The binder, a nanobody, covered a patch of helix, strand and loop on its target, a response regulator receiver domain-containing protein. This surface combined a hydrophobic strand, the C-terminal helix, and a charged region formed by another helix and the loop after it. All structures and outcomes below were computed by a model rather than measured, and real binding may differ.

Target sequence: MTGSKILIVEDEADHGVELKRILERNGHKVLGPAPDCSSALEILWRERPDFAFVDTHLGSETCEAVLEECEKQDVPVIITTSMNLGTPGFIGTRSSIGKPLAEDEVNTAVLRLSA

Starting nanobody: QVQLVESGGGLVQAGGSLRLSCAASGRTSSLFAMGWYRQAPGKQRELVAAIYRNGYTDYGDFVKGRFTISRGNAKNTVYLQMNSLSVEDTAVYYCAAAKWYILGGSLSDPSNFSYWGQGTQVTVSS

Backbone model:
């Protein structure tokens, strides 16, 4: 499996660094992490990724412009809707063992989006 | 925008077969999955089958090998071959396409699909 070029859009530094480490360990090139929508857009305008991991809750803002630009460039998007797995009451919760990111879930997502 | 058009539904005797087709048009190159859901009256919409960009397939538990999802060659068309149909398979069958992959999510959750067809009725008579 050849590596892919993957954009990360994430404002929580620890989450972005951990996701970057996972992807780089698996042979991918990472663009970012971009901590806000304007940084992410600048990267997209400069260099088209093969796909992007996008947190839809960047602090108090929603990155609709990033999602629209990814669609315009035909860049598939993996949504990261929550990094606080196991926290009661957040929307879109799934069962968790307390890990911020599960490496097998990340690798599975990349595999399913690979041509 | 992506539009989905289903065909192939109808009335069939129990034990019989049908083949459903779904053609996708528009901005289809970023879709990560296409598939089929069904909904019987008074029931929740449930996954029948899905196929990912990489060719992997998922099936609802009730399928038990009776149905097969496939993709046309380099086309944005998916097919559902339904064999050994029973009265319990009577439902509206919807084609669906997913624009965004939800990390940790499942294609069994219909909220993960961005585009839906209008549905095609499958009626299985005893």
């Amino acid at each position: 499996m050849t590596g892919s070029k993957i954009l990360i859009v994430e404002d929580e530094a620890d989450h972005g660094v951990e996701l970057k480490r996972i992807l780089e360990r698996n042979g991918h090139k990472v663009l970012g992490p971009a901590p806000d929508c304007s940084s992410a857009l600048e990267i997209l305008w400069r260099e088209r990724p093969d796909f992007a991991f996008v947190d839809t809750h960047l602090g108090s803002e929603t990155c609709e412009a990033v999602l629209e630009e990814c669609e315009k460039q035909d860049v598939p998007v993996i949504i990261t809707t929550s990094m606080n797995l196991g926290t009661p009451g957040f929307i879109g919760t799934r069962s968790s063992i307390g890990k911020p990111l599960a490496e097998d879930e990340v690798n599975t997502a990349v595999l399913r989006l690979s041509a | 925008q992506v539009q989905l058009v289903e065909s192939g539904g109808g009335l069939v005797q129990a034990g019989g077969s049908l083949r459903l087709s779904c053609a996708a048009s528009g901005r289809t190159s970023s879709l990560f999955a296409m598939g089929w859901y069904r909904q019987a009256p008074g029931k929740q919409r449930e996954l029948v089958a899905a196929i990912y960009r990489n060719g992997y397939t998922d099936y609802g538990d009730f399928v038990k090998g009776r149905f097969t999802i496939s993709r046309g060659n380099a086309k944005n068309t998916v097919y559902l071959q339904m064999n050994s149909l029973s009265v319990e398979d009577t439902a509206v069958y919807y084609c669906a396409a997913a624009k965004w992959y939800i990390l940790g999510g499942s294609l069994s959750d219909p909220s993960n699909f961005s585009y839906w067809g209008q549905g095609t009725q499958v009626t299985v008579s005893s």

Residues were numbered sequentially along each chain, not by an antibody scheme. At the start, Y101 and L103 of the binder's CDR3 formed backbone hydrogen bonds with the target strand at V77 and I79. CDR2 lay against target L111 to L113, and CDR1 reached target E71, K72, D74 and L113. Each trial was made from and compared with the baseline, the best design up to that point.

## Trial 1: W100->N

Binder W100, in CDR3, rested against target L67, V77 and I79. Mutating it to asparagine left predicted binding essentially unchanged, and the baseline stood. N100 kept only the I79 contact, while new contacts appeared elsewhere, including a backbone hydrogen bond between binder N54 and target S114. These may have offset the lost hydrophobic surface.

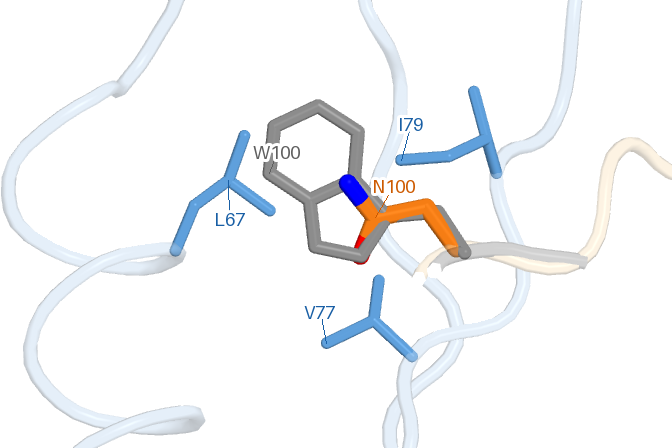
W100->N, with the old side chain in gray, the new one in orange, and target L67, V77 and I79 in blue. Only one of the repeated predictions is pictured each time, with dashes for its possible hydrogen bonds; the discussion ignores those that don't recur across predictions.

## Trial 2: R27->G

Glycine replaced binder R27, a CDR1 residue that touched target E71 and hydrogen-bonded to the backbone of K72. Predicted binding stayed about the same, so the mutation was not kept. G27 made no consistent contact with the target, and the binder shifted position. The arginine's contacts appeared dispensable, although the shift complicated that reading.

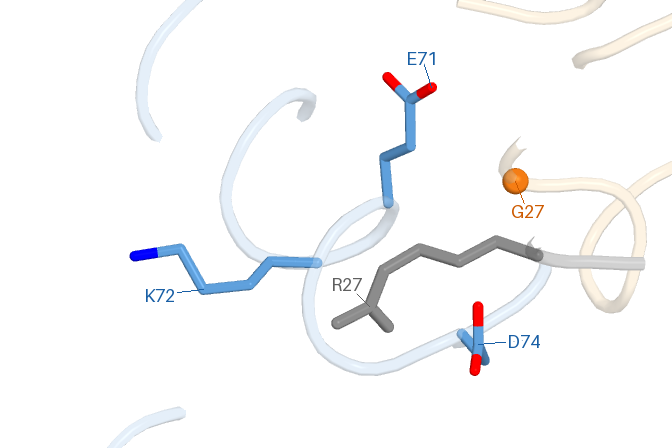
R27->G beside target E71, K72 and D74.

## Trial 3: W100->Y

Binder W100, in contact with target L67, V77 and I79, was mutated to tyrosine. Predicted binding improved, and this variant became the baseline. Y100 touched the same residues, and its neighbour Y101 gained contact with target L113. The smaller ring may have fitted more comfortably than tryptophan while preserving the hydrophobic coverage that asparagine gave up.

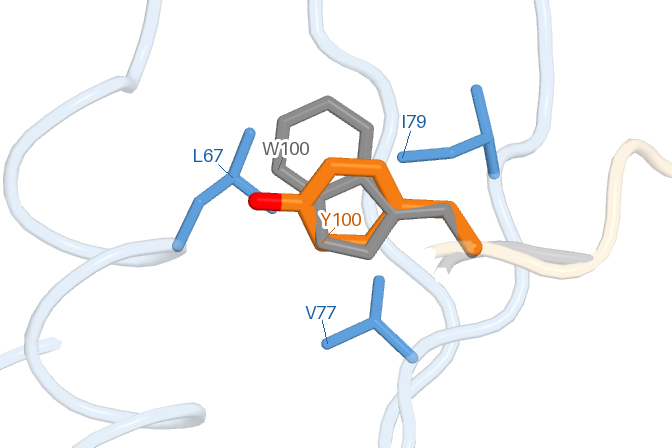
W100->Y with target L67, V77 and I79.

## Trial 4: S29->G

Binder S29 in CDR1, which hydrogen-bonded to target D74, was changed to glycine. The mutation improved predicted binding and was carried forward. G29 only grazed D74. Elsewhere, binder R53 met target P76 and binder N54 formed a backbone hydrogen bond with target S114, while binder R27 lost a hydrogen bond to target E71 and binder L103 left target T80. These exchanges did not clearly explain the gain, but removing the hydroxyl may have let the loop settle more favorably.

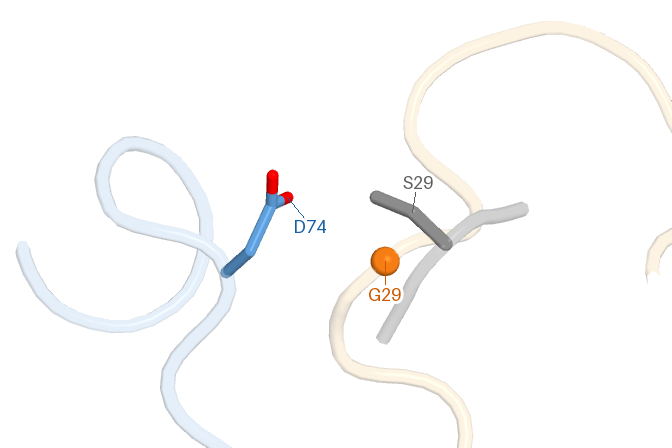
S29->G next to target D74.

## Trial 5: F32->V

Valine was substituted for binder F32, a CDR1 residue lying against L113 of the target's C-terminal helix. Predicted binding improved greatly, and V32 entered the baseline. Valine still contacted L113, and the backbone bond between binder N54 and target S114 disappeared. With no contact gained, a plausible reason was steric: a compact side chain could meet the leucine without crowding the interface.

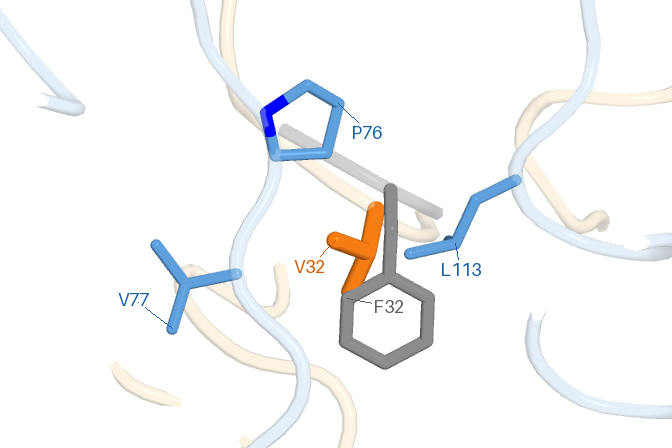
F32->V among target P76, V77 and L113.

## Trial 6: N54->S

In CDR2, binder N54 touched target L111 and R112 and hydrogen-bonded to the backbone of each. With serine in its place, predicted binding was about level, and asparagine was retained. S54 gave up L111 and directed its contact and hydrogen bonds to R112, which lost a backbone bond to binder R53. A small polar residue seemed sufficient at this helix end.

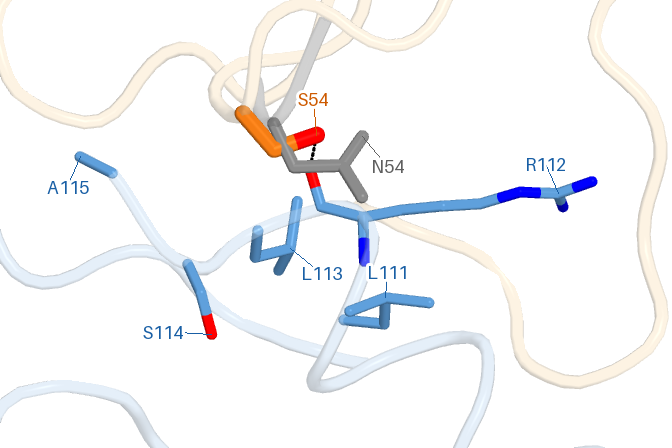
N54->S alongside target L111, R112, L113, S114 and A115.

## Trial 7: G29->P

Binder G29, at the edge of contact with target D74, was mutated to proline. Predicted binding was reduced, and the baseline kept glycine. P29 lay against target E71, while binder R27 lost its contact with that residue. Proline restricts the backbone and may have forced CDR1 into a less suitable shape.

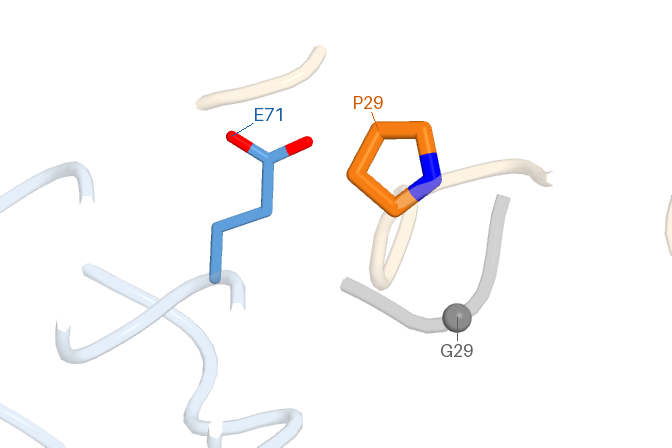
G29->P near target E71, with the old binder superimposed on the new pose.

## Trial 8: V32->Y

Tyrosine replaced binder V32, which contacted target L113. A large reduction in predicted binding followed, and the mutation was discarded. Y32 also touched L113 and no other contacts changed, so contacts alone did not explain the loss. Together with the phenylalanine result, it suggested that an aromatic ring was too bulky here.

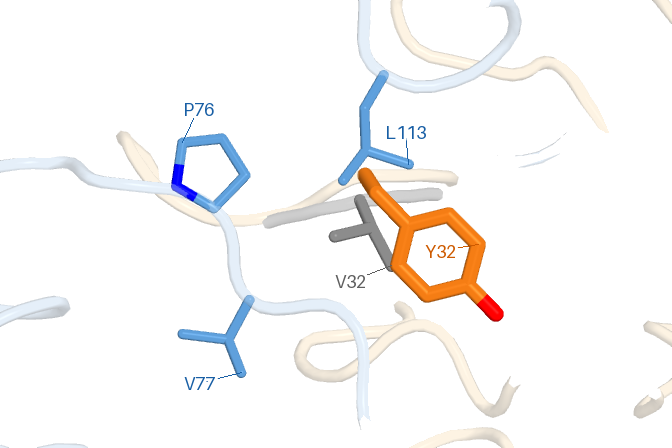
V32->Y with target P76, V77 and L113.

## Trial 9: K99->E

Binder K99 in CDR3 formed a salt bridge with target E71, and mutation to glutamate reversed its charge. Predicted binding showed no clear change, and lysine remained. E99 still touched E71, bringing like charges together, and binder L103 regained target T80. The salt bridge apparently contributed little, perhaps because water screened the charges.

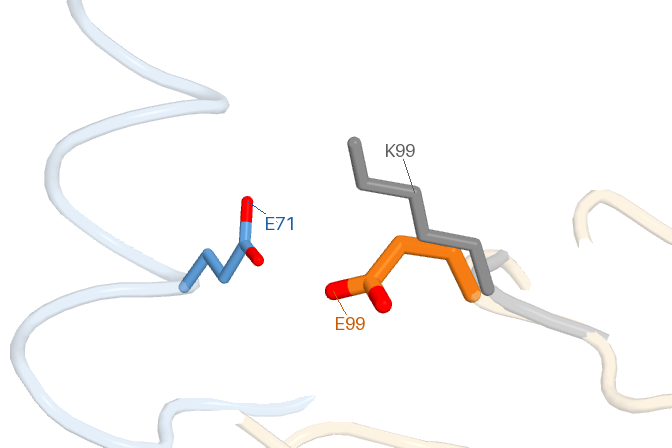
K99->E opposite target E71.

## Trial 10: S30->Y

Binder S30, which sat against target D74, was changed to tyrosine. Predicted binding was comparable to the baseline, which was retained. Y30 touched D74 and E71 and hydrogen-bonded to the latter. Binder R27 added a salt bridge with target D74 and a hydrogen bond to the K72 backbone, and binder L103 reached target M83. The new polar bonds may only have repaid the cost of displacing water.

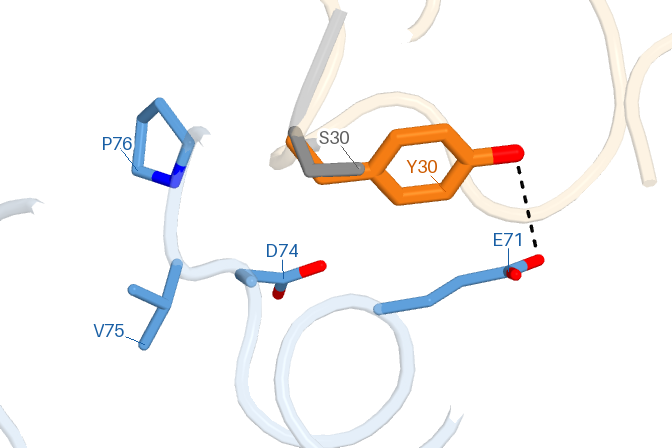
S30->Y beside target E71, D74, V75 and P76.

## Trial 11: R27->N

Asparagine was introduced at binder R27, then in contact with target E71 and K72. This left predicted binding effectively unaltered and was not carried forward. N27 touched only E71. As with glycine, the result suggested that this position needed neither length nor positive charge.

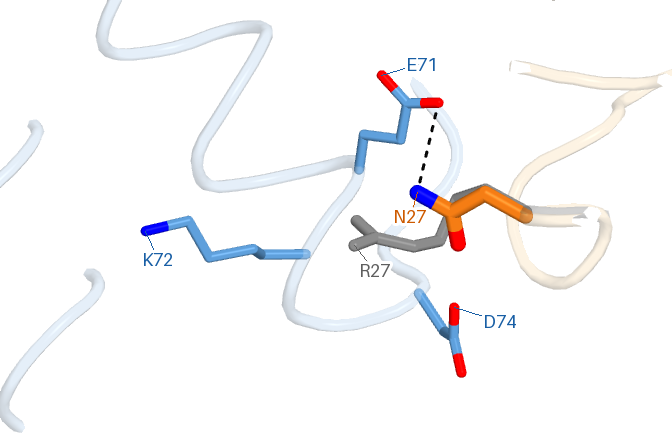
R27->N with target E71, K72 and D74.

## Trial 12: N54->L

Binder N54, which touched and hydrogen-bonded to target L111 and R112, was mutated to leucine. The change reduced predicted binding and was dropped. L54 contacted L111 and S114 and kept the backbone bond with R112, but lost the hydrogen bond to L111. Serine had lost that bond without penalty, so the likelier cause was a bulky nonpolar group beside the exposed backbone of the helix end.

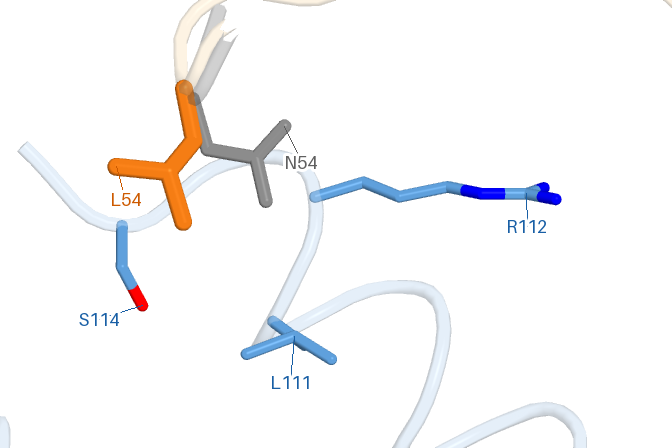
N54->L near target L111, R112 and S114.

## Trial 13: V32->M

Methionine took the place of binder V32 against target L113. Predicted binding was reduced, so valine stayed. M32 maintained the L113 contact, and binder L103 picked up target T80, neither of which accounted for the loss. A long but flexible chain may have crowded the site less than tyrosine's rigid ring, consistent with the smaller penalty.

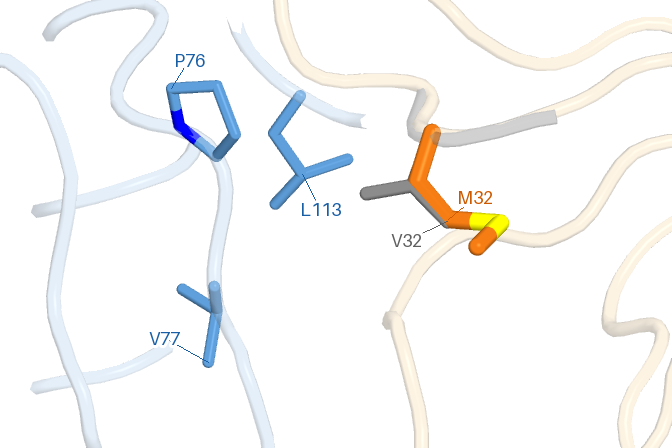
V32->M among target P76, V77 and L113.

## Trial 14: G29->A

Binder G29, which only brushed target D74, was changed to alanine. Predicted binding held steady, and the baseline was kept. A29 made fuller contact with D74, and binder L103 touched target T80. Glycine's unusual flexibility therefore seemed unnecessary, and a small residue without serine's hydroxyl or proline's ring may have been enough.

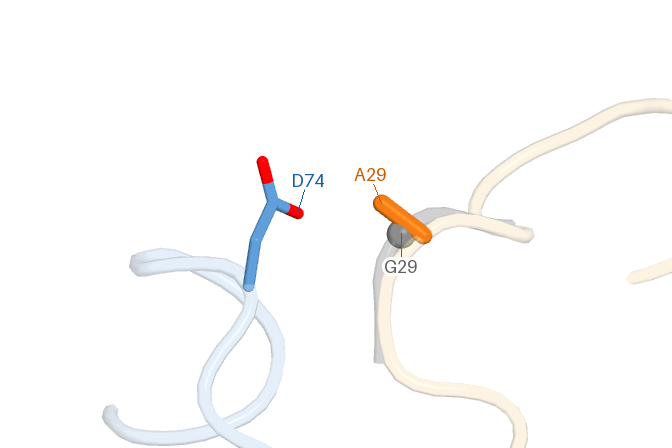
G29->A beside target D74.

## Trial 15: N54->D

Aspartate replaced binder N54, a hydrogen-bonding partner of target L111 and R112. There was no appreciable change in predicted binding, and the mutation was not adopted. D54 touched both residues and formed a salt bridge with R112, but the hydrogen bond to L111 was lost, as were those from binder R53 and Y101 to R112. The new charge pair probably traded one set of polar interactions for another.

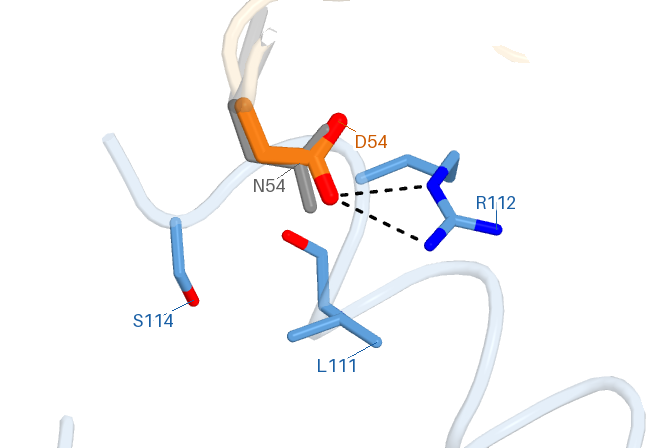
N54->D with target L111, R112 and S114.

## Final design and target preferences

The best design overall was S29->G + F32->V + W100->Y. Its predicted binding was greatly improved over the start, and its interface was modelled with confidence.

Final nanobody: QVQLVESGGGLVQAGGSLRLSCAASGRTGSLVAMGWYRQAPGKQRELVAAIYRNGYTDYGDFVKGRFTISRGNAKNTVYLQMNSLSVEDTAVYYCAAAKYYILGGSLSDPSNFSYWGQGTQVTVSS

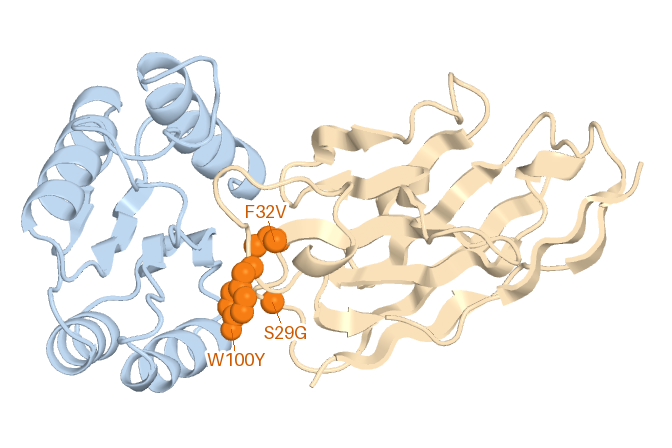
The final complex, with the target in pale blue, the binder in pale orange, and the side chains that differ from the start as orange spheres.

In the final model, binder residues 100 to 103 carried the interface along the target strand from V77 to I79. Y101 and L103 paired with its backbone and also reached the C-terminal helix, whose end was held by binder Y52, R53, N54 and Y56. Of these positions only 54 and 100 were varied, so the roles of the others were inferred from contacts alone.

The predictions favored a compact hydrophobic residue, valine, at binder position 32 against target L113, and tyrosine at position 100 over target L67, V77 and I79. They also favored glycine or alanine at binder position 29 and a small polar residue (asparagine, serine or aspartate) at 54. They disfavored aromatic residues or methionine at 32, proline or serine at 29, and leucine at 54. Changes at binder positions 27, 30 and 99, facing the target's charged region, made little difference. Overall, the predictions favored well-sized side chains on the hydrophobic surface over additional salt bridges or hydrogen bonds.